The target is the bacterial 50S ribosomal protein L29, a component of the large ribosomal subunit.

Target sequence: MSRFIGGSAGAMAREIAEGFIIVTQNTLRRFTPEELRQLQFEIDKLLTALRAEQSPTDDPLTVQKRNRKISRLTQVTQIVQTLLQQRRG

Starting binder sequence: SSRDELEQLLRGLLEDIVRVFEESGVTPVDVDVEALVERAIRIRNRRRARNIIEFQYDQVLEDGDIDEQARRTLDARYEAFEKALAAAQ

The site centres on a largely hydrophobic target loop running from G19 to T24, flanked by charged target residues including E15, R30, R68 and R72. The binder, an 89-residue minibinder, meets it with three helices and a loop. All structures and outcomes here are computed predictions, with no binding measurements behind them.

Each design is made from the parent, the best design so far, and compared with it. Residues belong to the binder unless marked as the target's.

Does the V31->F/F55->W variant represent an improvement in binding to the target?

Result: Yes, a large predicted improvement. In the binder's loop, V31 touches only target I22, whereas F31 covers target F20, I21 and I22. On helix 3, W55 keeps the contact F55 has with target I5 and adds target M12, I21 and T27. The larger rings probably bury more hydrophobic surface, though neither can be credited alone. This design becomes the parent.

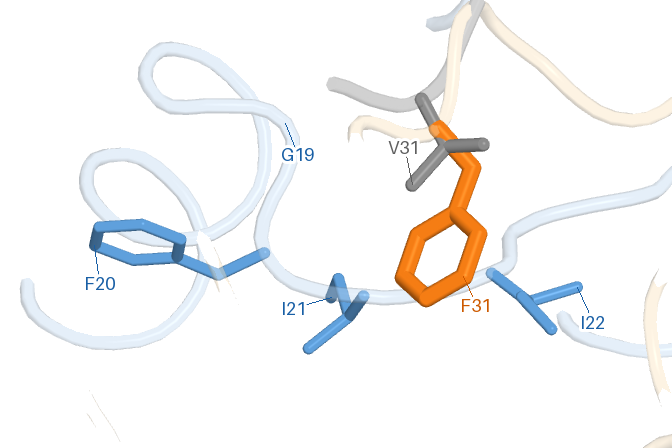
V31->F beside target G19, F20, I21 and I22, with the old side chain gray, the new one orange and target residues blue. Each close-up shows one of several predicted models, with close polar atoms joined by dashes; the text counts only contacts that most of the models share.

Does Q59->E make this a weaker binder of the target?

Result: Yes, it is predicted to be weaker. Q59 on helix 3 rests against target T27 and hydrogen-bonds to it, while E59 hardly reaches it. D63 also loses its hydrogen bond to target N26. The new charge seems to find no partner here, and the parent stays.

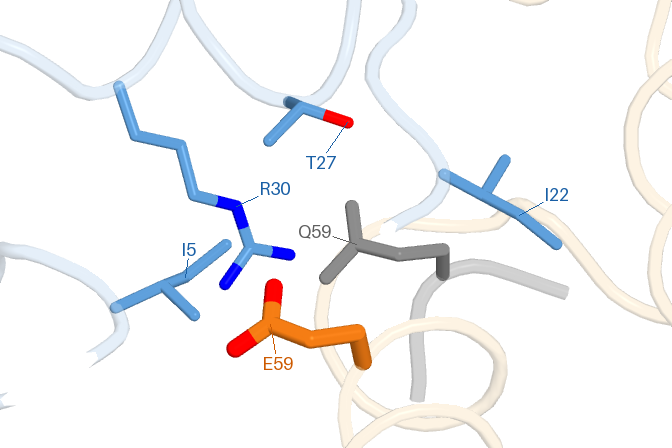
Q59->E with target I5, I22, T27 and R30.

Does Q56->A do anything to binding at all?

Result: Yes, it greatly weakens predicted binding. Q56 on helix 3 hydrogen-bonds to the backbone of target F20 and I22. Alanine offers only a methyl group against target I22, and F31 loses contact with target F20 and I21. New contacts from R48 and I52 do not compensate, suggesting that the amide anchors the target loop. The mutation is dropped.

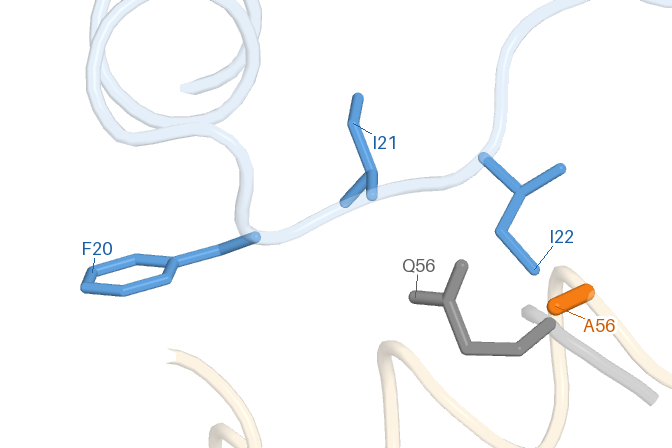
Q56->A with target F20, I21 and I22.

What does I17->K/V29->A/R39->Q/I52->K do to affinity for the target?

Result: It sharply lowers predicted affinity, and no reliable bound arrangement emerges. In the parent, I17 touches target I22, V29 nestles among target V23, R72, Q75 and V76, and R39 pairs with target E15; I52 has no stable contact. Losing hydrophobic packing and a salt bridge could explain the fall, but the effects cannot be separated. The parent stays.

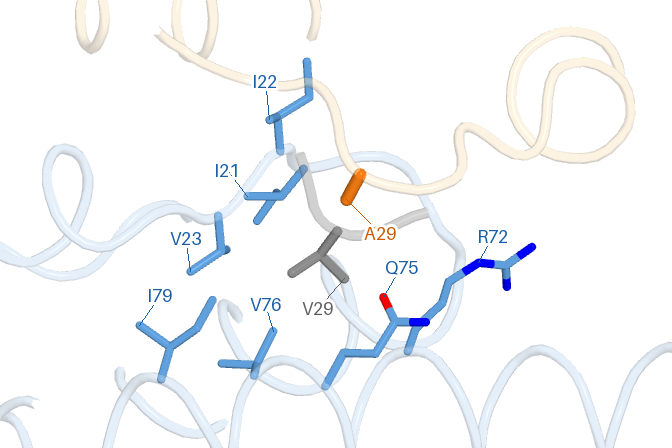
V29->A among target V23, R72, Q75, V76 and their neighbours.

Is D32->T/Q56->I an improvement in binding?

Result: No, a large predicted regression, with no dependable model of the complex. The parent's loop residue D32 forms a salt bridge with target R68 and a backbone hydrogen bond with target G19. Threonine lacks the charge, and isoleucine cannot supply the side-chain hydrogen bonds of Q56. Either loss may matter, and neither mutation is kept.

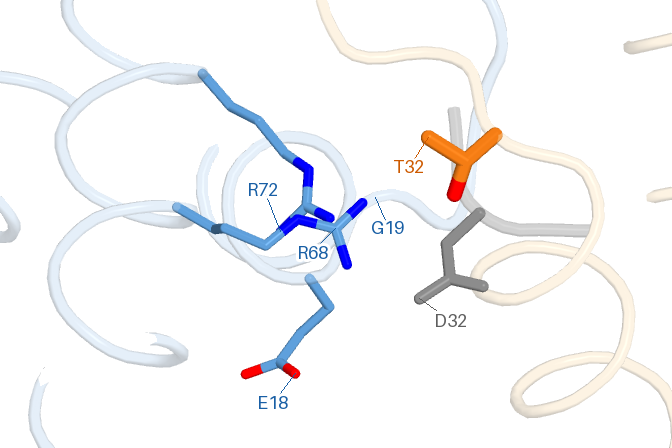
D32->T, laid onto the parent's pose, with target E18, G19, R68 and R72.

Does Q56->N make the binder weaker?

Result: No, it is predicted to be stronger. Asparagine keeps the hydrogen bonds to the backbone of target F20 and I22, and lies against target I22 as well as I21. The same amide on a shorter side chain may fit more snugly, with less flexibility to lose. N56 is carried forward.

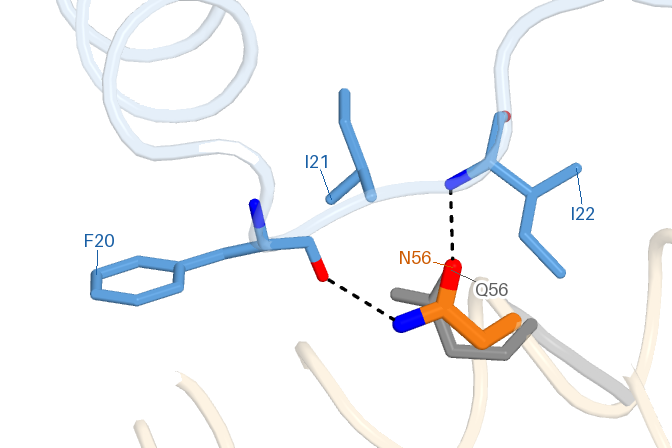
Q56->N with target F20, I21 and I22.

Does D30->Y have any effect on binding?

Result: Yes, it weakens modelled binding severely. D30 in the loop forms salt bridges with target R68 and R72. Tyrosine trades them for packing against target V23, Q75, V76 and I79 and hydrogen bonding to target Q75. Meanwhile V29 loses some packing, and D32 loses its bridge to target R68. Charge pairing appears worth more here than added surface, so D30 stays.

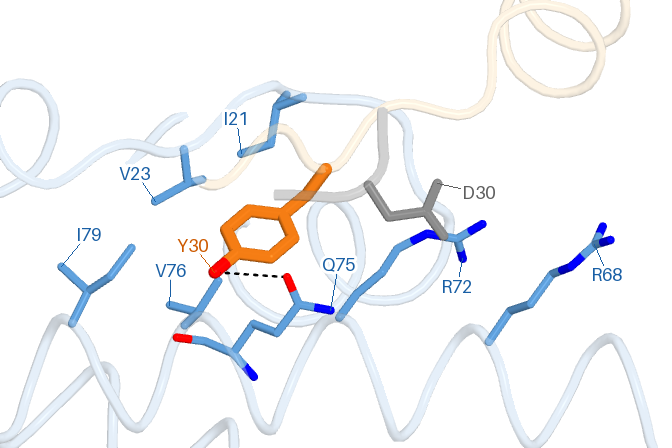
D30->Y with target V23, R68, R72, Q75, V76 and I79.

What does D63->E do to affinity?

Result: It raises predicted affinity. On helix 3, D63 only grazes target N26 and R30, and E63 only grazes target T24 and N26. Glutamate carries the same charge farther out, but the contacts do not explain the gain. This design becomes the parent.

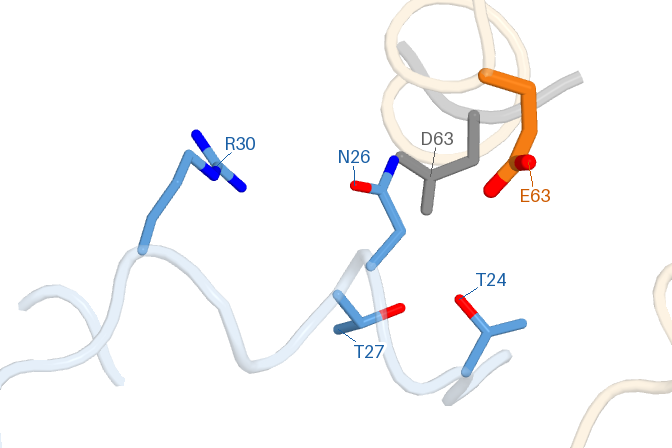
D63->E with target T24, N26, T27 and R30.

Does F21->M/R48->I improve binding to the target?

Result: No; predicted binding is about the same. On helix 1, M21 keeps the contact with target I22 but not T24, and on helix 3, I48 gives up the salt bridge to target E15. P28 also loses its packing, while E63 gains contacts with target T24 and N26 that may offset these losses. The parent is retained.

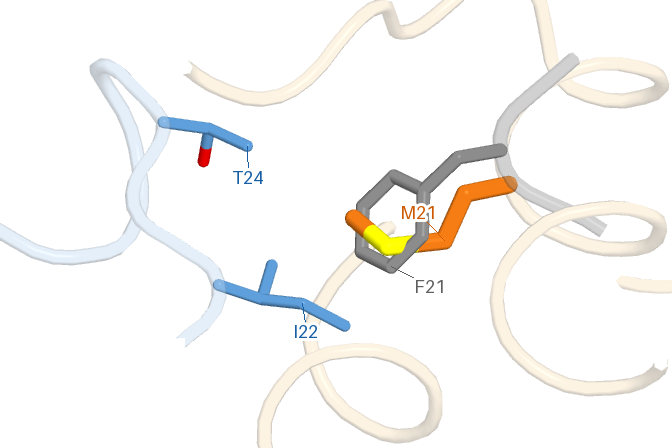
F21->M with target I22 and T24.

Does I17->P/V29->P/D30->E/L36->I make this a weaker binder?

Result: Yes, far weaker in the prediction, which yields no trustworthy complex. Proline has no backbone NH, so it could both distort helix 1 at position 17 and disrupt the backbone pairing of V29 with target V23. The milder mutations alter residues facing target R68 and R72 (D30) and target F20 (L36), and may contribute. All are discarded.

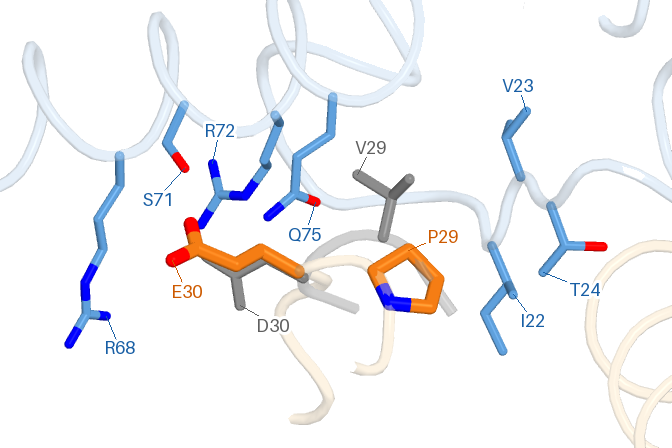
V29->P/D30->E with target residues including V23, R68, R72 and Q75.

Does P28->I/D58->E/Q59->E/E62->R do anything to binding?

Result: Yes, it strengthens predicted binding. E59 keeps the glutamine's contact with target I22 and hydrogen bond to target T27, and adds a salt bridge to target R30. I28 touches target I22 but, unlike proline, not T24. E58 makes no lasting contact, and R62 sits near the like charge of target R30.

Q59->E alone is unfavorable in an earlier parent, so context appears to matter. Perhaps removing the acid at 62 frees target R30 to pair with E59, though no design isolates this. All four mutations are carried forward.

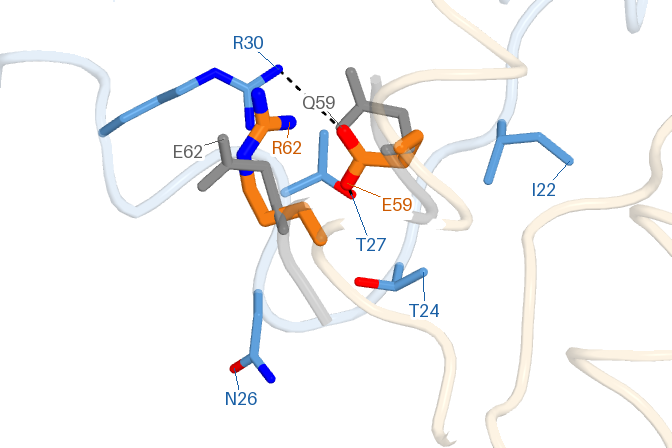
Q59->E/E62->R with target I22, T24, N26, T27 and R30.

What does L36->F/N51->Q/N56->Y/E59->K do to affinity?

Result: It lowers predicted affinity steeply. Y56 still hydrogen-bonds to the backbone of target I22, but no longer to that of F20. K59 loses the glutamate's contacts, plausibly because target R30 repels it. F36 lies on target F20 as leucine does, and position 51 is peripheral either way. Positions 56 and 59 are the likeliest causes, and the parent stays.

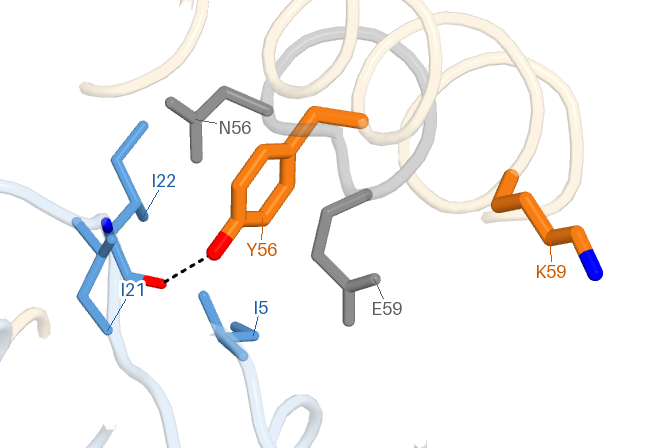
N56->Y/E59->K, with the parent laid onto the new pose, beside target I5, I21 and I22.

Does the F21->R variant represent an improvement?

Result: No, a large predicted regression. Arginine still touches target I22 and swaps packing against target T24 for a hydrogen bond. However, W55 loses its hydrogen bond to the backbone of target I22, and E59 loses its bond to target T27. A flexible, charged side chain here may unsettle neighbouring contacts in a way nonpolar methionine does not. F21 stays.

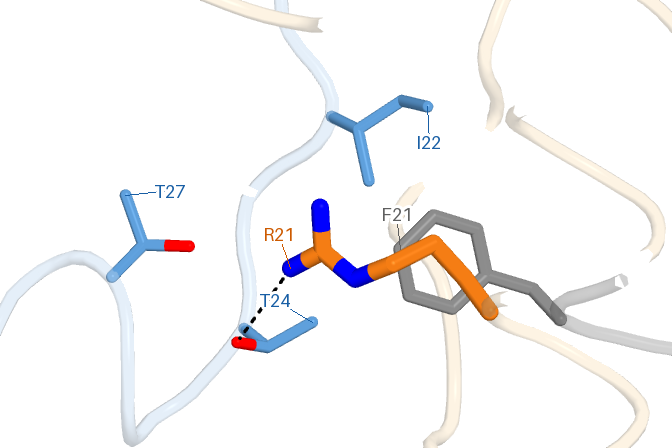
F21->R with target I22, T24 and T27.

Does I28->L/W55->Y/E59->M/R62->W weaken the binder?

Result: Yes, it is predicted to be much weaker. Y55 keeps the hydrogen bond to target I22 but misses target M12 and T27, which tryptophan reaches. M59 gives up the polar links to target T27 and R30, while L28 and W62 make only glancing contact. The smaller ring and lost charge may both count. The design is set aside.

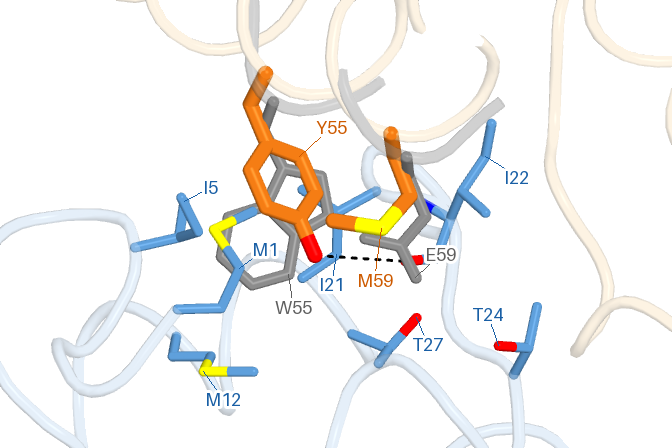
W55->Y/E59->M with target residues including I5, M12, I21, I22 and T27.

Does F21->H/A35->V/I52->V/E59->T change binding at all?

Result: Yes, it greatly weakens computed binding. H21 loses contact with target I22, and V52 only brushes target F20 and I21. T59 touches target T27 but lacks the glutamate's hydrogen bond and salt bridge. V35 on helix 2 gains packing against target F20, apparently too little to compensate. The parent is unchanged.

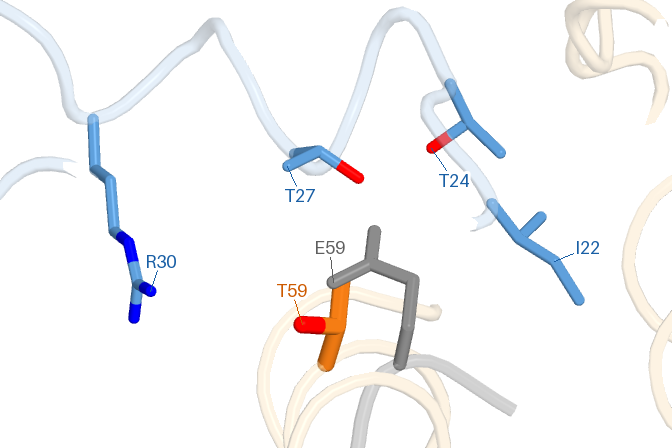
E59->T with target I22, T24, T27 and R30.

What does I28->G/V29->Y do to affinity for the target?

Result: It lowers predicted affinity. G28 exchanges packing against target I22 for a backbone hydrogen bond to target Q75. Y29 touches target I22, abandoning the valine's niche and its backbone pairing with target V23. A bulky ring beside a flexible glycine probably rearranges the loop. Neither mutation is kept.

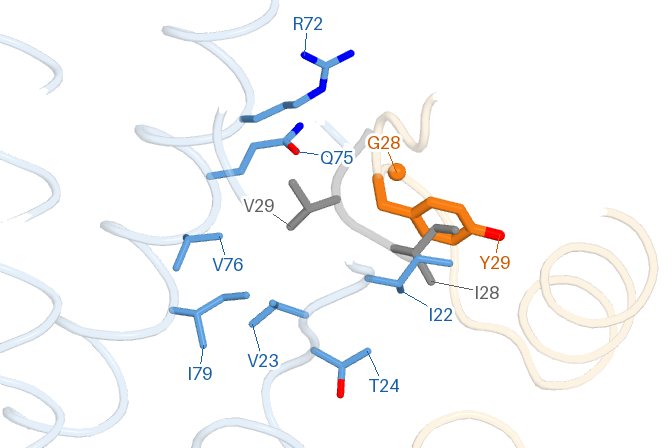
I28->G/V29->Y with target residues including I22, V23, R72, Q75 and V76.

Is I52->V an improvement in binding?

Result: No; predicted binding is neither clearly better nor worse. I52 on helix 3 lies against target E15 and F20, and valine against target F20 and I21. Either branched side chain seems adequate, which suggests that the earlier design containing V52 suffers mainly from its other mutations. I52 stays.

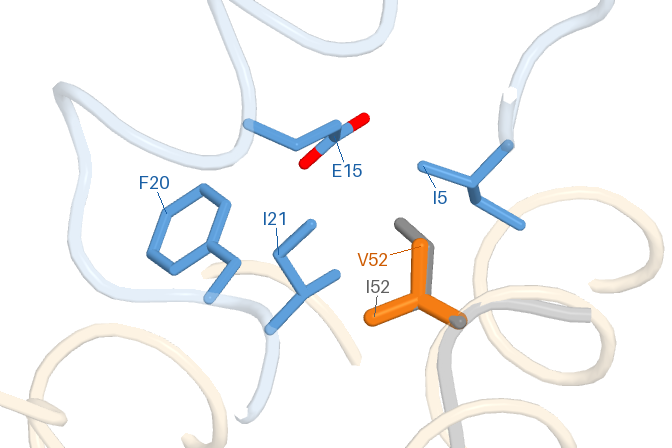
I52->V with target I5, E15, F20 and I21.

Does T27->P make this a weaker binder?

Result: No, predicted binding is essentially unchanged. At binder loop position 27, both threonine and proline only skim target V23 and T24, so there is probably little to gain or lose. R62 gains contact with target R30 without evident benefit, and the parent is retained.

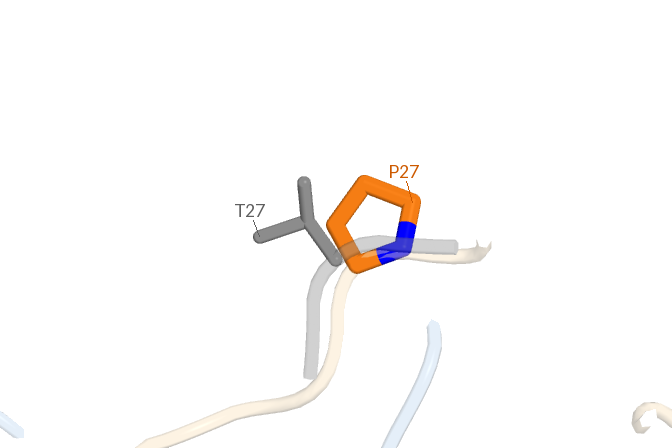
T27->P in the binder, with no target residue close enough to be drawn.

The best design overall is P28->I/V31->F/F55->W/Q56->N/D58->E/Q59->E/E62->R/D63->E. It is predicted to bind far better than the starting binder, and its interface is modelled with confidence.

Final sequence: SSRDELEQLLRGLLEDIVRVFEESGVTIVDFDVEALVERAIRIRNRRRARNIIEWNYEEVLREGDIDEQARRTLDARYEAFEKALAAAQ

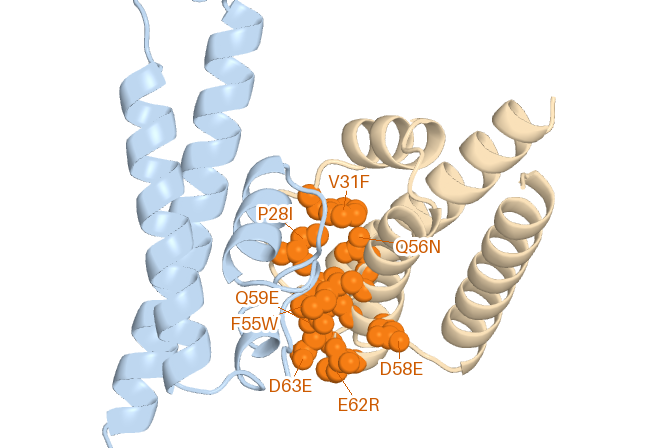
The final complex, with the target pale blue, the binder pale orange and the side chains that differ from the start as orange spheres.

The predictions favor a binder that surrounds target F20, I21 and I22 with hydrophobic side chains while hydrogen-bonding to that loop's backbone. Large aromatics at 31 and 55, introduced together, supply much of the cover, supported by a nonpolar residue at 21. Position 56 does best with an amide, asparagine ahead of glutamine, and compact V29 suits the backbone pairing with target V23.

Around this core, the predictions favor acids: aspartates at 30 and 32 facing the target's R68 and R72 patch, glutamate at 63, and glutamate at 59 when its surroundings let it reach target R30. Proline at 27 and valine at 52 are tolerated. Designs fare poorly when they remove the amide at 56, put arginine or histidine at 21, replace V29, or give up the salt bridges to the target's arginines, even in exchange for more packing.